# Side-chain replacements in a minibinder against a Mesorhizobium toxin

The target is a toxin, or possibly one domain of it, from an unclassified Mesorhizobium.

Target sequence: MVLDKRAQDFVDEHSVPGNRFEDQWHGIEWLICRKPEKGLPRHPQEPSKFLLLVVTGYDLAGTKEVWVLYSYDDSDVVVHAVTFAPNKPETDE

Starting binder sequence: NAFLMRAFRESVWRVFKNAERKGREGDIDLILRIIKRVAIYLSLVGRGRMSFEEYERRVARLLQ

All structures and binding outcomes here are computed predictions, not laboratory measurements.

## Trial 1: Position 36

We change lysine 36 to isoleucine in the binder's second helix. The lysine rests against the target's Trp67, Thr83 and Pro86 and hydrogen-bonds to Thr83.

The predicted effect on binding is a large loss, so the starting design remains the best design so far. The variant cannot be placed reliably on the target. Lysine offers a long hydrocarbon stem and a polar tip, and the shorter, branched isoleucine probably lacks the necessary reach as well as the hydrogen bond.

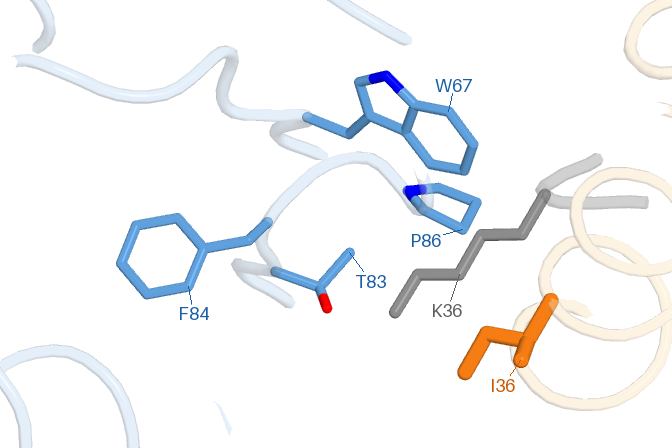
Lysine 36 to isoleucine near Trp67, Thr83, Phe84 and Pro86, with the old side chain gray, the new one orange and the target's residues blue. The close-ups each come from a single predicted structure, whose polar contacts are dashed; some don't hold up in repeat predictions, and the text doesn't count them.

## Trial 2: Position 12

In the binder's first helix, we change valine 12 to leucine. The valine touches the target's Pro41.

With leucine, the predicted association improves, and the replacement is carried forward. Leu12 keeps Pro41 and also reaches the target's Leu40 and Leu52, while the binder's Arg9 gains contact with Pro41. The extra carbon probably lets the side chain fill more of this nonpolar patch.

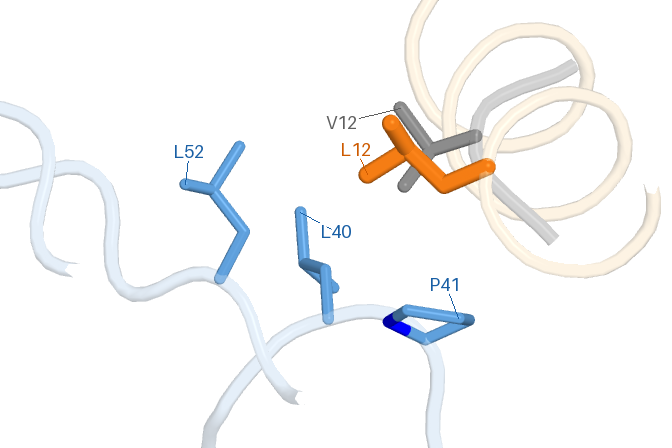
Valine 12 to leucine, with the target's Leu40, Pro41 and Leu52.

## Trial 3: Position 8

We change phenylalanine 8 to proline in the binder's first helix. In the best design so far, its ring lies against the target's Leu40 and Leu52.

All told, this variant is predicted to bind far more weakly, and we keep phenylalanine. No dependable arrangement of the complex emerges. Proline removes a broad hydrophobic surface and also lacks the backbone amide hydrogen that a helix uses, so lost packing, helix distortion or both could be responsible.

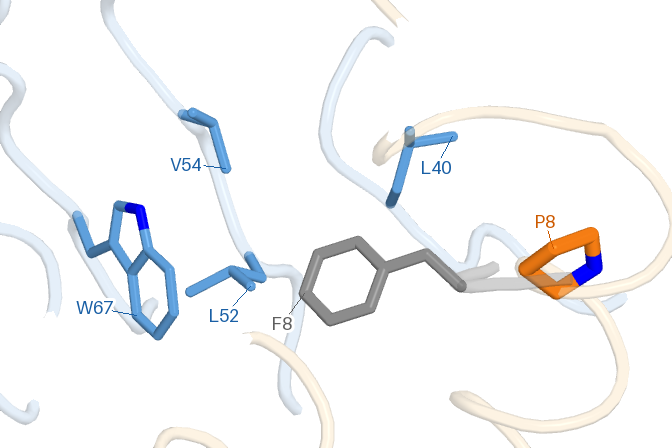
Phenylalanine 8 to proline, with the target's Leu40, Leu52, Val54 and Trp67.

## Trial 4: Position 47

We change arginine 47 to isoleucine in the binder's second helix. The arginine donates a hydrogen bond to the backbone of the target's Pro89.

If this replacement were made, binding is predicted to improve, so it joins the best design so far. Ile47 only grazes Pro89. Elsewhere, the binder's Ile31 meets the target's Phe50, while the binder's Leu12 loses Pro41. The hydrogen bond appears dispensable, but these contacts do not clearly explain the gain.

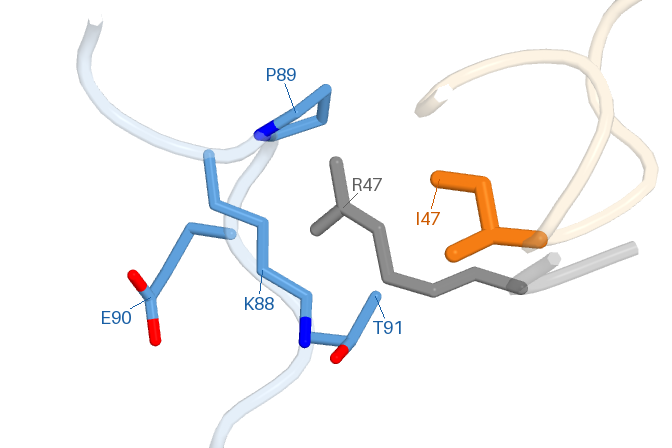
Arginine 47 to isoleucine, with the target's Lys88, Pro89, Glu90 and Thr91.

## Trial 5: Position 16

We change phenylalanine 16 to arginine in the binder's first helix. The ring sits among the target's Pro41, Phe50 and Leu69.

Carrying arginine, the binder is predicted to bind far worse than the best design so far, and phenylalanine stays. The binder's position on the target becomes uncertain. Burying a charge among nonpolar side chains means stripping away water with little compensation, which probably adds to the cost of losing the ring.

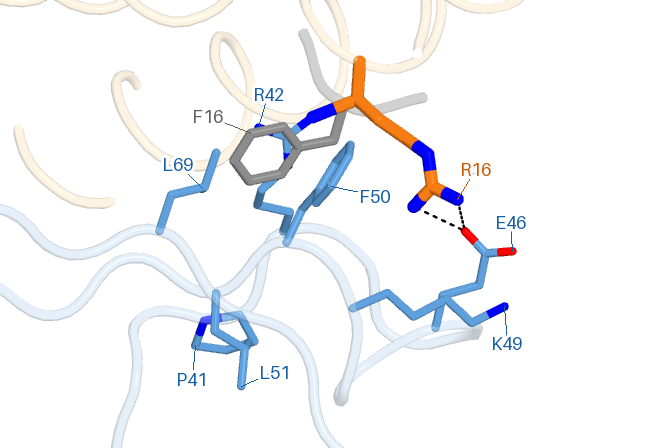
Phenylalanine 16 to arginine, with target residues including Pro41, Phe50, Leu51 and Leu69.

## Trial 6: Position 17

We change lysine 17 to glutamate in the binder's first helix. The lysine forms a salt bridge with the target's Glu46.

The prediction for this charge reversal is essentially no change in binding, and we retain lysine. Glu17 has no lasting contact with the target, while the binder's Phe16 picks up the target's Leu51. The salt bridge may be worth little because water competes well for charges at a protein's surface.

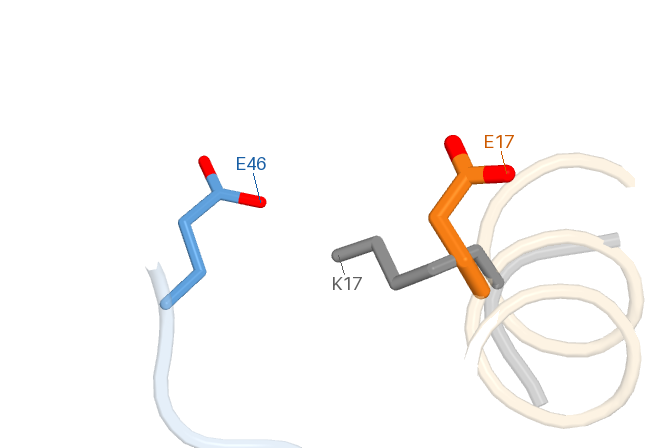
Lysine 17 to glutamate, with the target's Glu46.

## Trial 7: Position 29

We change aspartate 29 to glutamate in the binder's second helix. The aspartate makes a salt bridge with Arg6, on a helix of the target.

With glutamate, the modelled association deteriorates, so aspartate stays. Glu29 keeps the salt bridge and also lies against Arg6, and the binder's Leu12 regains the target's Pro41. However, the binder's Ile28 and Ile31 both lose the target's Phe50. The longer side chain may shift the helix, preserving the charge pair at the expense of hydrophobic packing.

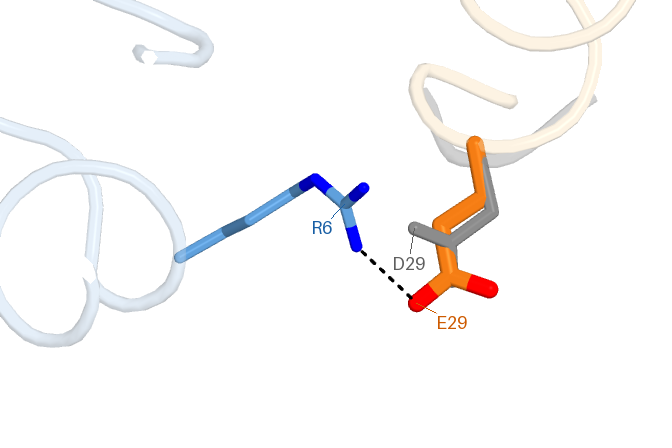
Aspartate 29 to glutamate, with the target's Arg6.

## Trial 8: Positions 12, 17, 20 and 39

Here we change leucine 12 to alanine, lysine 17 to arginine and glutamate 20 to leucine in the binder's first helix, and alanine 39 to proline in its second. On the target, Leu12 touches Leu40 and Leu52, Lys17 pairs with Glu46, Glu20 lies near that same negative charge, and Ala39 meets Trp67.

Taken together, the replacements are predicted to weaken binding greatly, and none is kept. The complex has no trustworthy geometry to inspect. Shrinking Leu12 and putting proline inside a helix are both plausible causes, but this trial cannot separate their effects from the others.

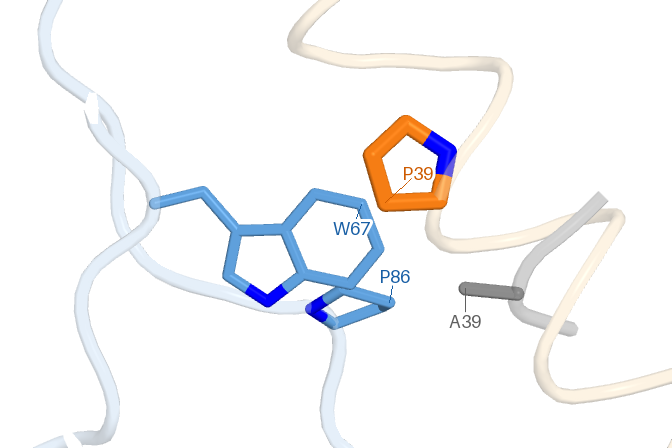
Alanine 39 to proline, with the target's Trp67 and Pro86.

## Trial 9: Position 13

We change tryptophan 13 to tyrosine in the binder's first helix. The tryptophan leans on Pro41 and His43 in a target loop.

With tyrosine in place, binding would be expected to improve, and this becomes the best design so far. Tyr13 keeps both partners, adds the target's Ser48 and hydrogen-bonds to the backbone of its Glu46. The binder's Leu12, Phe16 and Lys17 also gain the target's Pro41, Leu51 and Ser48, respectively. A smaller ring with a hydroxyl seems to suit this loop, which offers both nonpolar surface and polar backbone atoms.

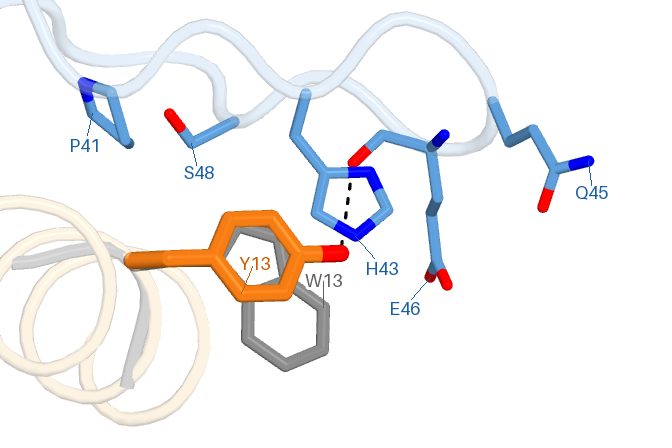
Tryptophan 13 to tyrosine, with the target's Pro41, His43, Gln45, Glu46 and Ser48.

## Trial 10: Position 47

We change isoleucine 47 to lysine in the binder's second helix. In the best design so far, the isoleucine rests on the target's Pro89.

Carrying lysine, the binder is about unchanged in predicted binding, and we stay with isoleucine. Lys47 only brushes the target's Lys88, Pro89 and Glu90, and the binder's Ser43 loses Pro89. Since lysine does as well as isoleucine, the gain in trial 4 is unlikely to reflect simply a need for hydrophobicity or an aversion to positive charge.

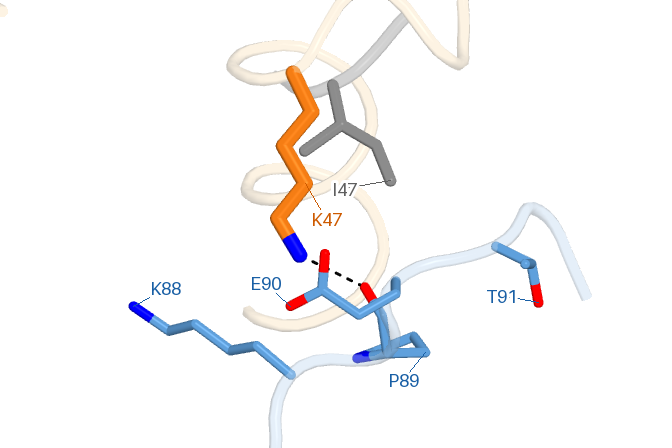
Isoleucine 47 to lysine, with the target's Lys88, Pro89, Glu90 and Thr91.

## Trial 11: Positions 16, 17, 25 and 32

We change phenylalanine 16 to leucine and lysine 17 to tyrosine in the binder's first helix, glutamate 25 to lysine in the connecting loop, and leucine 32 to tryptophan in its second helix. On the target, Phe16 contacts Pro41, Ser48, Phe50, Leu51 and Leu69, while Lys17 touches Ser48 and pairs with Glu46. Glu25 lies against the target's Phe50, and Leu32 against its Leu69 and Ala81.

The computed verdict is a large loss of binding, and the whole set is dropped. No convincing bound structure is obtained. Leucine might underfill the space at position 16 and tryptophan might crowd position 32, but we cannot assign the loss to any one replacement.

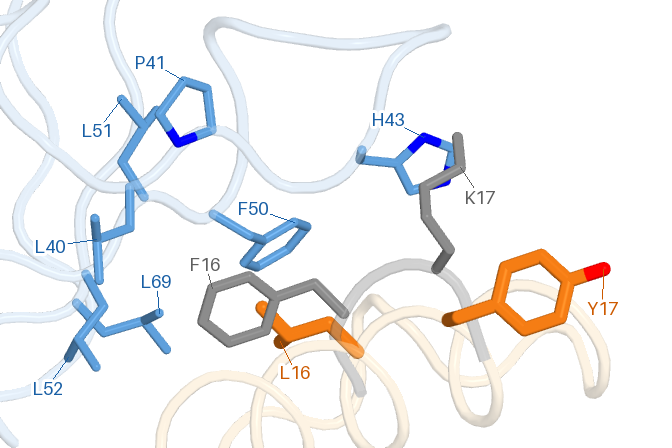
Phenylalanine 16 to leucine and lysine 17 to tyrosine, with target residues including Pro41, His43, Phe50, Leu51 and Leu69.

## Trial 12: Position 5

We change methionine 5 to glutamine early in the binder's first helix. The methionine just skims the target's Leu40.

With glutamine, the predicted association holds about steady, and the best design so far keeps methionine. Gln5 makes no persistent target contact. The original contact was probably too marginal for its loss to matter.

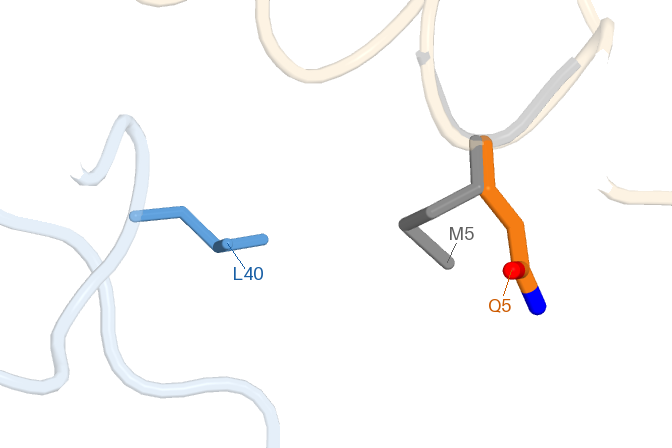
Methionine 5 to glutamine, with the target's Leu40.

## Trial 13: Position 25

We now change glutamate 25 to lysine on its own. This residue of the binder's loop touches the target's Phe50.

Overall, the variant is predicted to bind more weakly, so glutamate stays. Lys25 still touches Phe50, but the binder's first helix loosens against the target: Tyr13 loses its hydrogen bond to Glu46, Phe16 loses Ser48, and Lys17 no longer packs against Glu46. Repulsion from the target's nearby Lys49 may disturb that loop. This loss is smaller than in trial 11, suggesting that other replacements also contributed there.

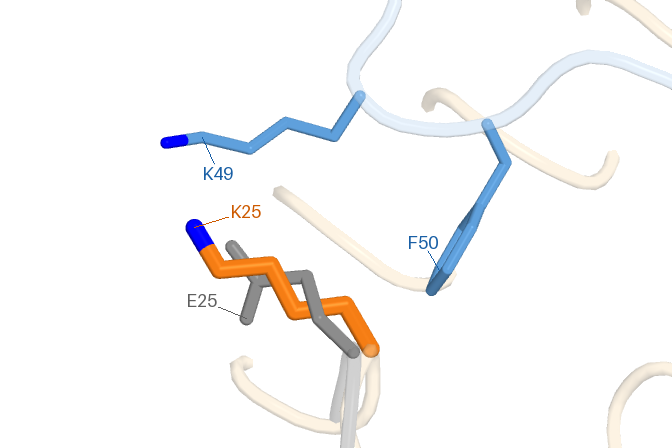
Glutamate 25 to lysine, with the target's Lys49 and Phe50.

## Trial 14: Positions 10, 30, 43 and 47

We change glutamate 10 to arginine in the binder's first helix, and leucine 30 to glutamate, serine 43 to tyrosine and isoleucine 47 to lysine in its second. Glu10 and Leu30 have no stable target contacts, while Ser43 and Ile47 both touch the target's Pro89.

If these replacements were made together, predicted binding would improve, and all are carried forward. Tyr43 lies against the target's Lys88 and Pro89. The binder's Arg10, Glu30 and Lys47 make no consistent target contact, and its Leu12 loses Pro41. A ring resting on proline and a lysine stem is a plausible source of the gain, especially as Lys47 alone made little difference. Still, Tyr43 is not tested alone, and positions 10 and 30 could act indirectly.

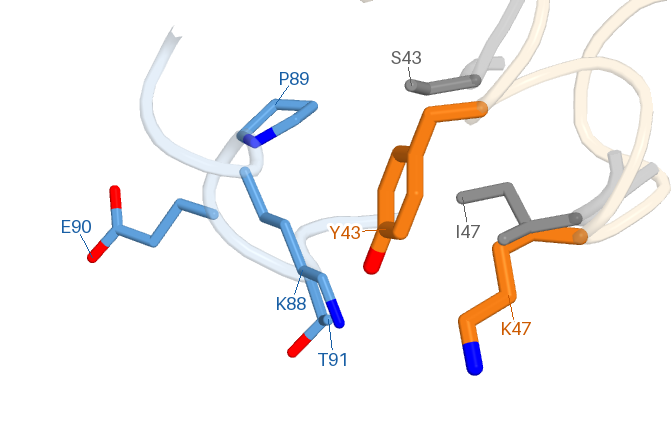
Serine 43 to tyrosine and isoleucine 47 to lysine, with the target's Lys88, Pro89, Glu90 and Thr91.

## Trial 15: Position 12

We change leucine 12 to glutamate in the binder's first helix. The leucine nestles against the target's Leu40 and Leu52.

Carrying glutamate, the binder is severely impaired in predicted binding, and we keep leucine. The variant finds no well-defined seat on the target. Together with the gain from valine to leucine, this suggests that the patch rewards nonpolar bulk and cannot accommodate a buried carboxylate.

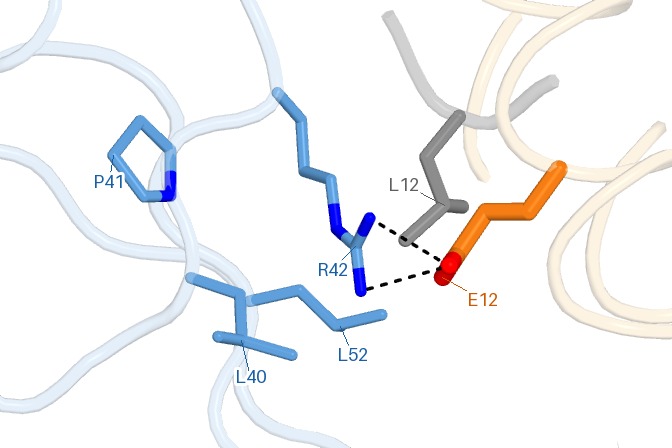
Leucine 12 to glutamate, with the target's Leu40, Pro41, Arg42 and Leu52.

## Trial 16: Position 49

We change arginine 49 to threonine in the loop after the binder's second helix. The arginine makes glancing contact with the target's Glu90, Thr91 and Asp92.

The binding prediction is about the same, and arginine is retained. Thr49 has no regular partner on the target. The target's acidic tail may be too mobile for such light contact to contribute much.

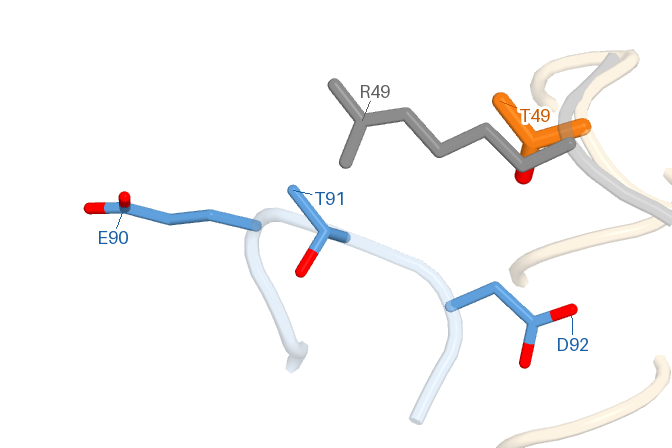
Arginine 49 to threonine, with the target's Glu90, Thr91 and Asp92.

## The resulting design

The overall best is the design from trial 14, predicted to bind far better than the start and with a confidently modelled interface. It differs from the start at Arg10, Leu12, Tyr13, Glu30, Tyr43 and Lys47.

Final binder sequence: NAFLMRAFRRSLYRVFKNAERKGREGDIDEILRIIKRVAIYLYLVGKGRMSFEEYERRVARLLQ

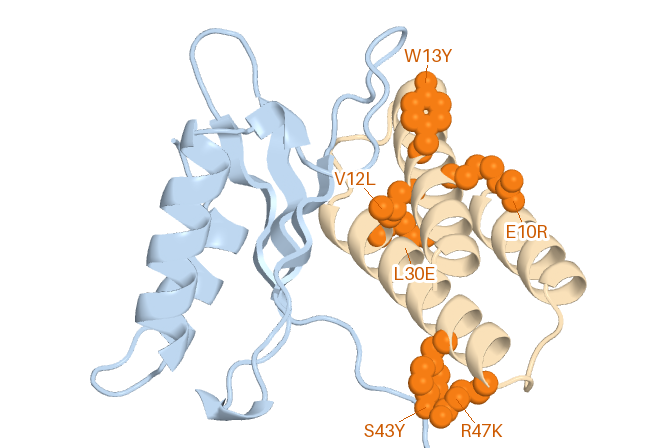
The whole final complex, with the target pale blue, the binder pale orange and the side chains that differ from the start as orange spheres.

## What this target wants from a binder

The predictions favor a hydrophobic center built from both binder helices. From the first, Phe8 covers the target's Leu52 and Trp67, Leu12 meets Leu40 and Leu52, and Phe16 sits among Pro41, Phe50, Leu51 and Leu69. From the second, Ile28, Ile31, Leu32, Ile35, Ala39 and Ile40 extend the packing across the target's Phe50, strands and Pro86, although none is tested individually.

Around this center, the predictions favor polar side chains of the right length: binder Lys36 reaching over Trp67 to Thr83, Tyr13 bonding to the backbone of Glu46, the short Asp29 pairing with Arg6, and Glu25 beside Lys49 and Phe50. Tyr43 against the target's Lys88 and Pro89 is supported only as part of a group. Binder positions 5, 17 and 49 tolerate the single replacements tried, and position 47 accepts isoleucine or lysine.

The predictions argue against charges at binder positions 12 and 16, proline in place of Phe8, isoleucine in place of Lys36, a longer acid at 29 and a positive charge at 25. They favor preserving the nonpolar fit first, then choosing polar contacts that leave it undisturbed.